# A minibinder against a Brevundimonas thioesterase domain-containing protein

The binder covers an exposed strand edge and a neighbouring, largely nonpolar helical patch on a thioesterase domain-containing protein from Brevundimonas. No assay has been run, so all structures and effects on binding are model predictions.

Target sequence: MTTAFSHPLRVRWAEVDAQGVVFNPNYFLYADVAATEFLRALGVVQTSTPDLLESYVVDARASFRAPARFDDLLDIGVRVDRIGRSSYALRIDVMRDGAVLVEVWLTYVRAVDGASIPLSETFRLALAATTSAGESSEDGKP

Starting binder, 63 residues: MRIKREEEFKKELDELAKKYGIKSIEVNPDPENNDGYFVMKGAKNKKAFDEFIEIYKKYVEDS

Predicted structure:
């Protein structure tokens, strides 16, 4: 049984428009915060900083189903979607009271000087331990 | 959520895609209910996503 990870986040004034609705670009800030806390909970920030510093987003997708508003208490779920040789993908769900408001998919590649390099074994094992996702190669889907 | 100056926004996205070798960028604003989606695929540079977000912020309108 896989234990779900989520990060609680209260929407603040800096993130909303004059009507109290979150600006869509700010959902990526929420995704980044929650993804970072997910990786911290795995111990990866301490053990695999080069993997993180050398990785960047190559594919991103978001579906904005419903707005979050000022003072909503969000639960931002993070899970590993895929693990490749040099890449990994995270699925991030921005939720309120169990309802998904925004779905985010991010695919990262580790690369130095424009050339992909493999994820470290420590990083790969930490990601794999969180899920039953297979040892699939990257298939290019968001 | 609405996009102000939509033609200018799309032009900046096209320039960003050329600059960083991005295969496609799509943003589908839906002015009737502000639901929408975003897709970026095939970025070849670490700055691509961050610069996309900065462009998006520049053109987003109040709801």
């Amino acid at each position: 049984m896989t234990t779900a990870f989520s990060h609680p986040l209260r929407v603040r004034w800096a993130e909303v428009d004059a009507q109290g609705v979150v600006f869509n670009p700010n959902y990526f800030l929420y995704a980044d915060v929650a993804a970072t806390e997910f990786l911290r909970a795995l111990g990866v920030v301490q053990t695999s900083t080069p993997d993180l510093l050398e990785s960047y987003v190559v594919d991103a997708r978001a579906s904005f189903r419903a707005p979050a508003r000022f003072d909503d208490l969000l639960d931002i779920g993070v899970r590993v979607d895929r693990i490749g040789r040099s890449s990994y993908a995270l699925r991030i769900d921005v939720m309120r009271d169990g309802a998904v408001l925004v779905e985010v998919w991010l695919t990262y590649v580790r690369a130095v000087d424009g050339a992909s390099i493999p994820l470290s074994e420590t990083f790969r094992l930490a990601l794999a331990a969180t899920t039953s996702a297979g040892e699939s190669s990257e298939d290019g889907k968001p | 959520m609405r996009i102000k100056r939509e033609e200018e926004f799309k032009k900046e996205l096209d320039e960003l895609a050329k600059k960083y070798g991005i295969k496609s960028i799509e943003v589908n604003p839906d002015p009737e209910n502000n639901d929408g989606y975003f897709v970026m695929k095939g970025a070849k540079n670490k700055k691509a996503f961050d610069e996309f977000i900065e462009i998006y912020k520049k053109y987003v309108e109040d709801s």

In the starting design, the binder's second strand and its flanking loops form backbone hydrogen bonds with target Val58, Ala60, Ala62 and Phe64. Its second helix lies over target Pro25 and Phe28, and its tail reaches target Asp17. Every mutation is in the binder, and each variant is built from and compared with the best design so far.

## The tail, second helix and paired strand

With Asn45Asp, Lys57Phe and Asp62Asn in place, the target is predicted to be engaged better than by the starting design. On the binder's helix, Lys57 touches only target Pro25, whereas Phe57 also reaches Asn26 and Leu29. In the tail, Asn62 stays against target Asp17 without the like charge of the old aspartate. Loop residue 45 grazes target Tyr56 before and after. Broader packing and reduced repulsion are both plausible causes, and all three mutations are carried forward.

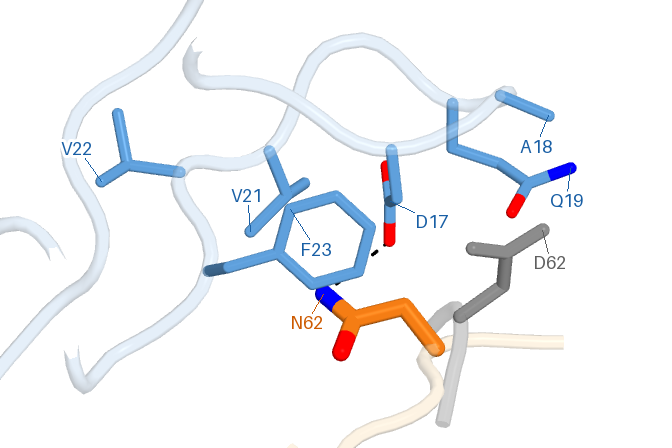
Asp62Asn near target Asp17, Val21 and Phe23, with the old side chain gray, the new one orange and target residues blue. Only one of the repeated predictions is pictured each time, with dashes for its possible hydrogen bonds; the text goes by what most predictions agree on, which may be fewer bonds.

In the Phe38Tyr/Ala43Leu variant, predicted recognition of the target is far poorer. Binder Phe38, on the strand, rests against target Phe28 and Ala60, while Ala43 in the following binder loop sits against target Val58. The variant has no reliably modelled position on the target. An added hydroxyl or a bulkier loop residue could disturb the strand pairing, but their effects cannot be separated.

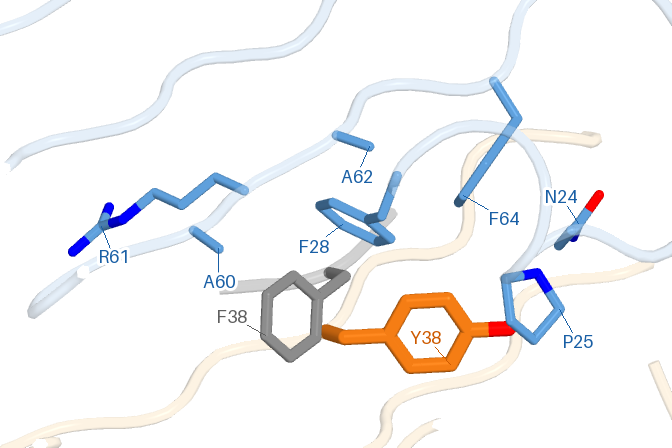
Phe38Tyr among target Phe28, Ala60, Ala62 and Phe64.

Phe49Met with Tyr56Asp gives a much worse predicted binder. On the binder's helix, Phe49 contacts target Phe28, Val57, Ala60 and Leu106, and binder Tyr56 covers target Asn24, Pro25 and Phe28. No dependable complex emerges for the variant, perhaps because it removes both rings and brings a charge to a nonpolar surface.

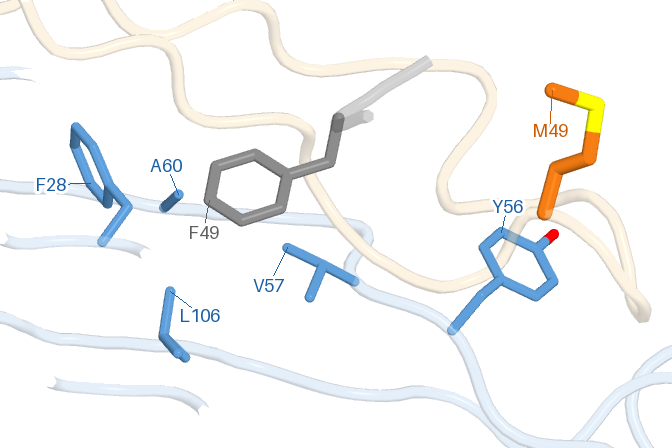
Phe49Met beside target Phe28, Val57, Ala60 and Leu106, with the variant laid onto the earlier design's pose.

The Phe57Gln variant is expected to bind the target less well. Glutamine keeps the contact with target Pro25 and forms a hydrogen bond to Asn26, but no longer reaches Leu29. This lone mutation suggests that nonpolar coverage is worth more at this helix position than the new hydrogen bond.

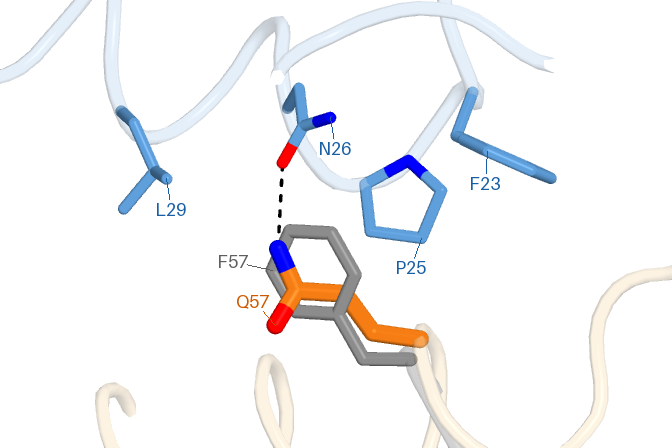
Phe57Gln against target Pro25, Asn26 and Leu29.

Put simply, Tyr37Phe is predicted to make the binder hold the target far less tightly. This strand tyrosine only skims target Ala62, Ser63 and Phe64, yet without its hydroxyl the binder cannot be placed with confidence. The interface contacts do not explain the loss.

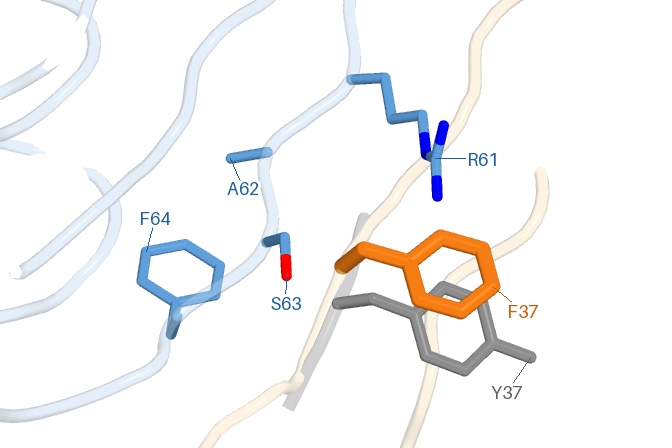
Tyr37Phe alongside target Ala62, Ser63 and Phe64.

With Gly36Tyr, Val39Lys and Phe57Met in place, modelled engagement is far worse than for the best design so far. Beforehand, binder Gly36 bonds to the backbone of target Phe64, binder Val39 lies against target Arg61, and binder Phe57 covers the helical patch. The new arrangement is too uncertain to describe. Possible causes include lost glycine flexibility in the loop, a positive charge beside the arginine and the missing ring.

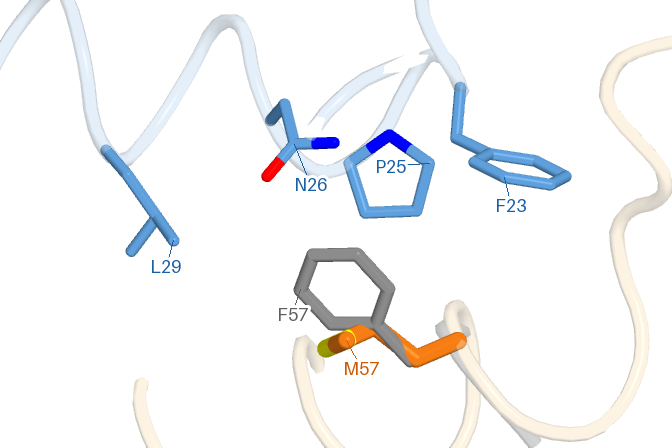
Phe57Met near target Pro25, Asn26 and Leu29, with the variant superimposed on the earlier design's pose.

In the Met40Trp/Phe57Ser variant, computed recognition is far poorer. Strand residue 40 keeps its backbone bond to target Ala60, but binder Ser57 gives up the phenylalanine's packing and merely brushes target Phe23. The binder shifts, and its Gly42 and Ala43 lose their bonds to target Asp59 and Val58. A new salt bridge from binder Lys44 to target Asp32 apparently does not compensate.

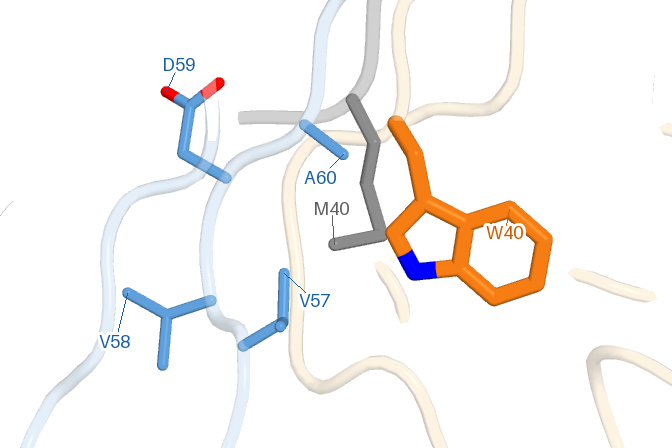
Met40Trp beside target Val57, Val58, Asp59 and Ala60.

Tyr56Trp, Phe57Arg and Asn62Asp together give a worse predicted binder. The tryptophan retains the tyrosine's contacts and adds target Phe64. The arginine, like the earlier glutamine, touches target Pro25 and bonds to Asn26 but misses Leu29. Binder Asp62 has no persistent contact, possibly because target Asp17 repels it. The changes at binder positions 57 and 62 could account for the decline, so the effect of tryptophan remains unresolved.

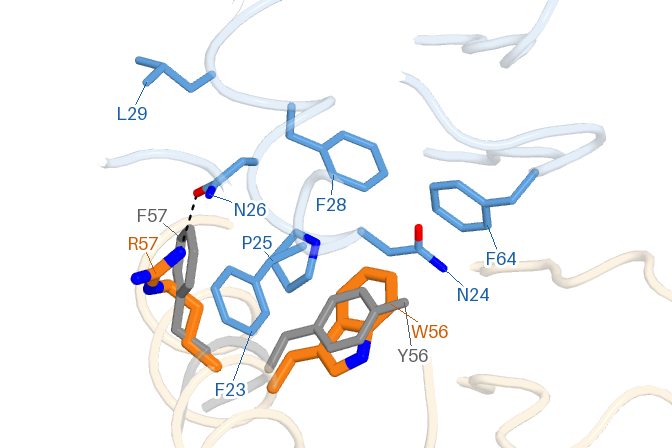
Tyr56Trp and Phe57Arg over target Pro25, Asn26, Phe28, Leu29 and Phe64.

## The surface around target Phe28 and the flanking loops

The Phe52Ala variant is expected to bind far more weakly. Binder Phe52, in the second helix, makes only marginal contact with target Phe28 in this design, and the alanine variant yields no trustworthy pose. So little contact hardly explains the result, although the ring may support the binder's own core.

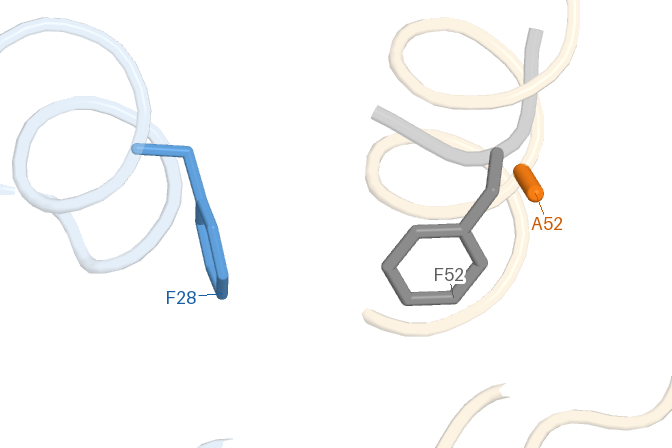
Phe52Ala opposite target Phe28.

Asp45Leu is predicted to make the binder stick far less tightly. The loop aspartate lies at the fringe of target Tyr56, and the leucine variant's placement is uncertain. Direct contacts again offer no explanation, but a polar residue may be needed to maintain the loop's shape.

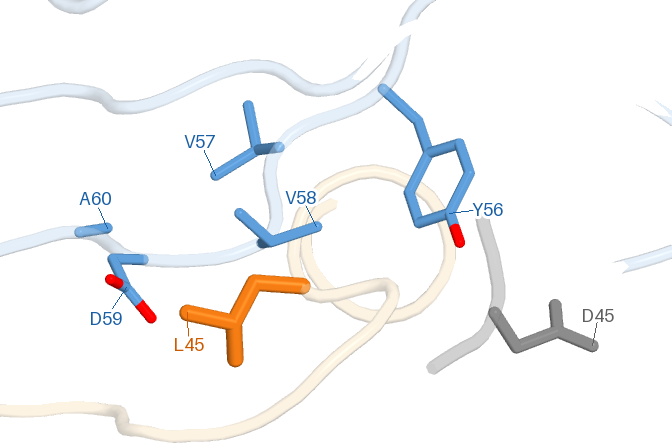
Asp45Leu near target Tyr56, Val57 and Val58, with the variant laid onto the earlier design's pose.

With Asp35Glu and Asp45Glu in place, predicted engagement is better than for the best design so far. Both loop mutations keep the negative charge and add a methylene group. Binder Glu35 now rests against target Arg65, which the aspartate scarcely reaches, while binder Glu45 still only grazes target Tyr56. Elsewhere, binder Met1, Tyr37 and Phe38 gain contacts along the target strand, and binder Tyr56 loses its hold on the helical patch. Longer reach toward the positive arginine may help, though neither mutation is tested alone. Both are carried forward.

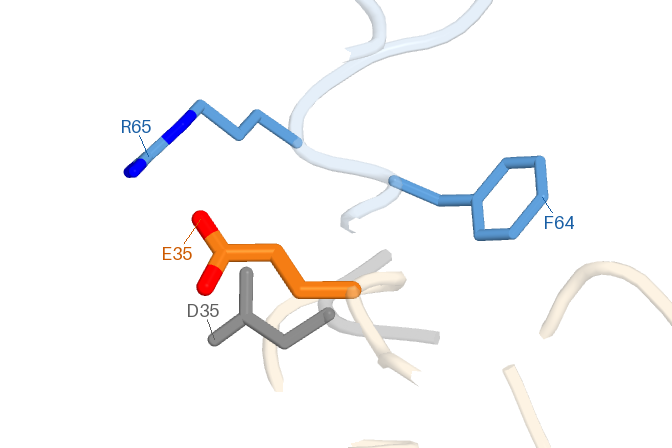
Asp35Glu next to target Phe64 and Arg65.

In the Tyr56Leu variant, modelled recognition is improved. The binder's tyrosine has no stable target contact at this stage, whereas leucine settles against target Pro25 and Phe28. Nearby, binder Phe38 trades contacts with target Ala60 and Arg61 for Asn24. A compact aliphatic side chain appears to fit this nonpolar patch better than the longer phenol. Leu56 is carried forward.

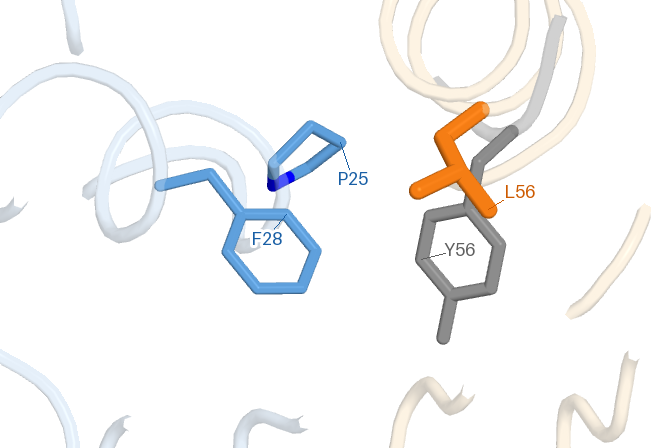
Tyr56Leu against target Pro25 and Phe28, with the old binder laid onto the new pose.

Phe52Ile gives a much worse predicted binder. In the best design so far, binder Phe52 now lies against target Phe28. Isoleucine does not maintain that contact, and binder Phe38 also loses target Asn24 and Pro25. Together with the alanine result, this suggests that the position needs the ring's size or shape as well as its nonpolar character.

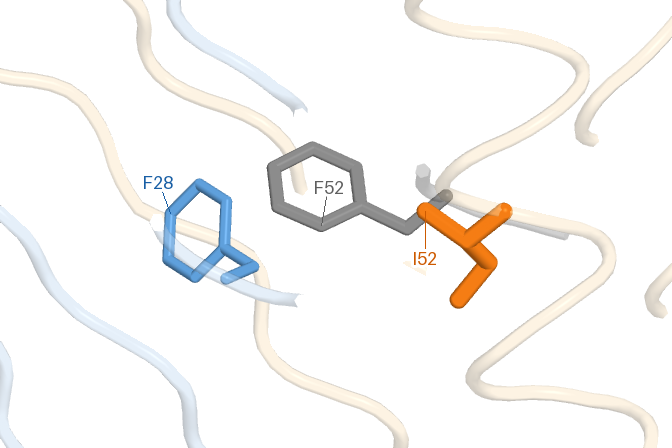
Phe52Ile facing target Phe28.

## The strand around binder position 38

The Tyr37His/Phe38Asn/Ala43Val variant is expected to bind far less well. Binder Phe38 contacts target Asn24, Pro25, Phe28 and Phe64 and bonds to the Ala62 backbone, whereas asparagine makes only glancing contacts. Binder Val43 loses the alanine's backbone bond to target Val58, and binder residue 37 remains peripheral. Weakened pairing at both ends of the strand is a likely cause, though no single mutation can be blamed.

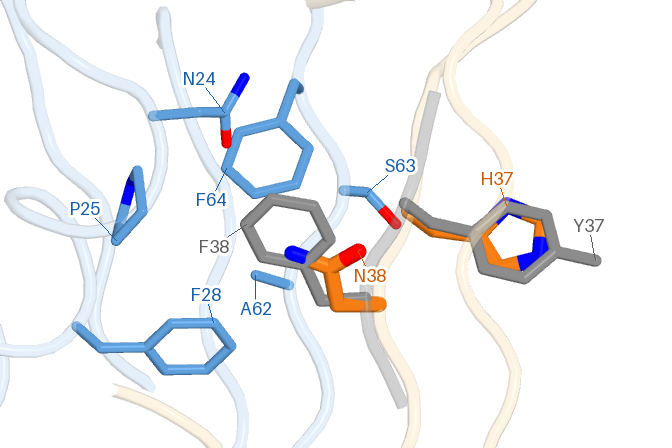
Phe38Asn and Tyr37His near target Pro25, Phe28, Ala62 and Phe64.

Put simply, Phe38Ala is predicted to leave the binder sticking about as tightly as before. Alanine loses target Asn24 and Pro25 but still touches Phe28 and Phe64 and keeps the backbone bond to Ala62. In this design, the backbone pairing therefore seems to matter more than the ring. The mutation is not carried forward.

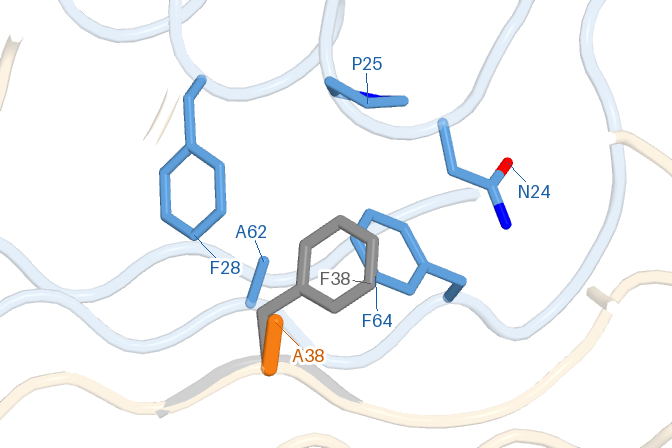
Phe38Ala among target Asn24, Pro25, Phe28, Ala62 and Phe64.

With Gly36Trp and Phe38Val in place, computed engagement is far worse. The strand slips by two residues: binder residue 36 pairs with target Ala62 instead of Phe64, and binder residue 38 with target Ala60 instead of Ala62. The tryptophan reaches target Phe28, but binder Glu35 and Val39 lose their packing. Since alanine is tolerated at position 38, the bulky replacement for glycine is a reasonable suspect, although the branched valine may contribute.

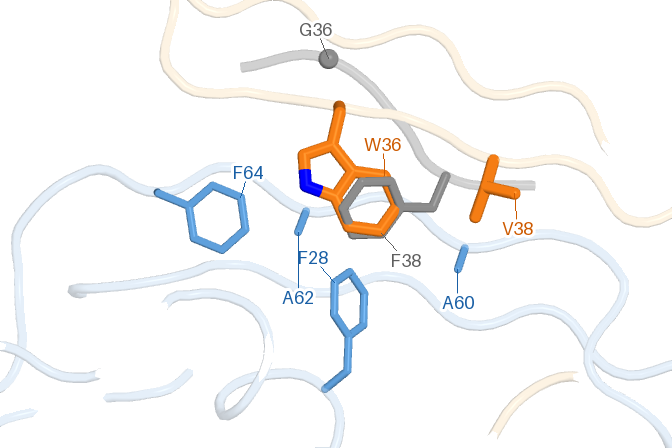
Gly36Trp and Phe38Val beside target Phe28, Ala60, Ala62 and Phe64, with the old binder laid onto the new pose.

## The whole interface

The best design overall is the Tyr56Leu variant, which differs from the start by Asp35Glu, Asn45Glu, Tyr56Leu, Lys57Phe and Asp62Asn. It is predicted to bind far better than the starting design, and its interface is modelled with confidence.

Final binder: MRIKREEEFKKELDELAKKYGIKSIEVNPDPENNEGYFVMKGAKEKKAFDEFIEILFKYVENS

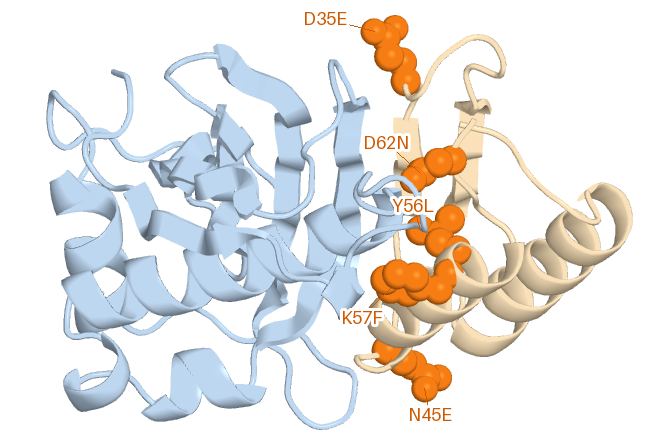
The final complex, with the target pale blue, the binder pale orange and side chains that differ from the start as orange spheres.

The predictions favor a binder whose residues 36, 38, 40, 42 and 43 pair in register with the target backbone from Phe64 to Val58. Binder position 38 accepts phenylalanine or alanine. Small residues at 36 and 43 appear safest, although larger ones are tested only alongside other mutations.

Over target Pro25, Phe28 and Leu29, the predictions favor a nonpolar helix face made of binder Phe49, Phe52, Ile53, Leu56 and Phe57. Single mutations support phenylalanine at 52 and 57 and leucine at 56. At the rim, the favored combinations place binder Glu35 by target Arg65 and neutral binder Asn62 by target Asp17.

The changes to avoid are those that shift the strand register, make the helix face polar or put a negative charge beside target Asp17. The predictions also favor keeping binder Tyr37 and a polar residue at binder position 45, even though both make little contact with the target.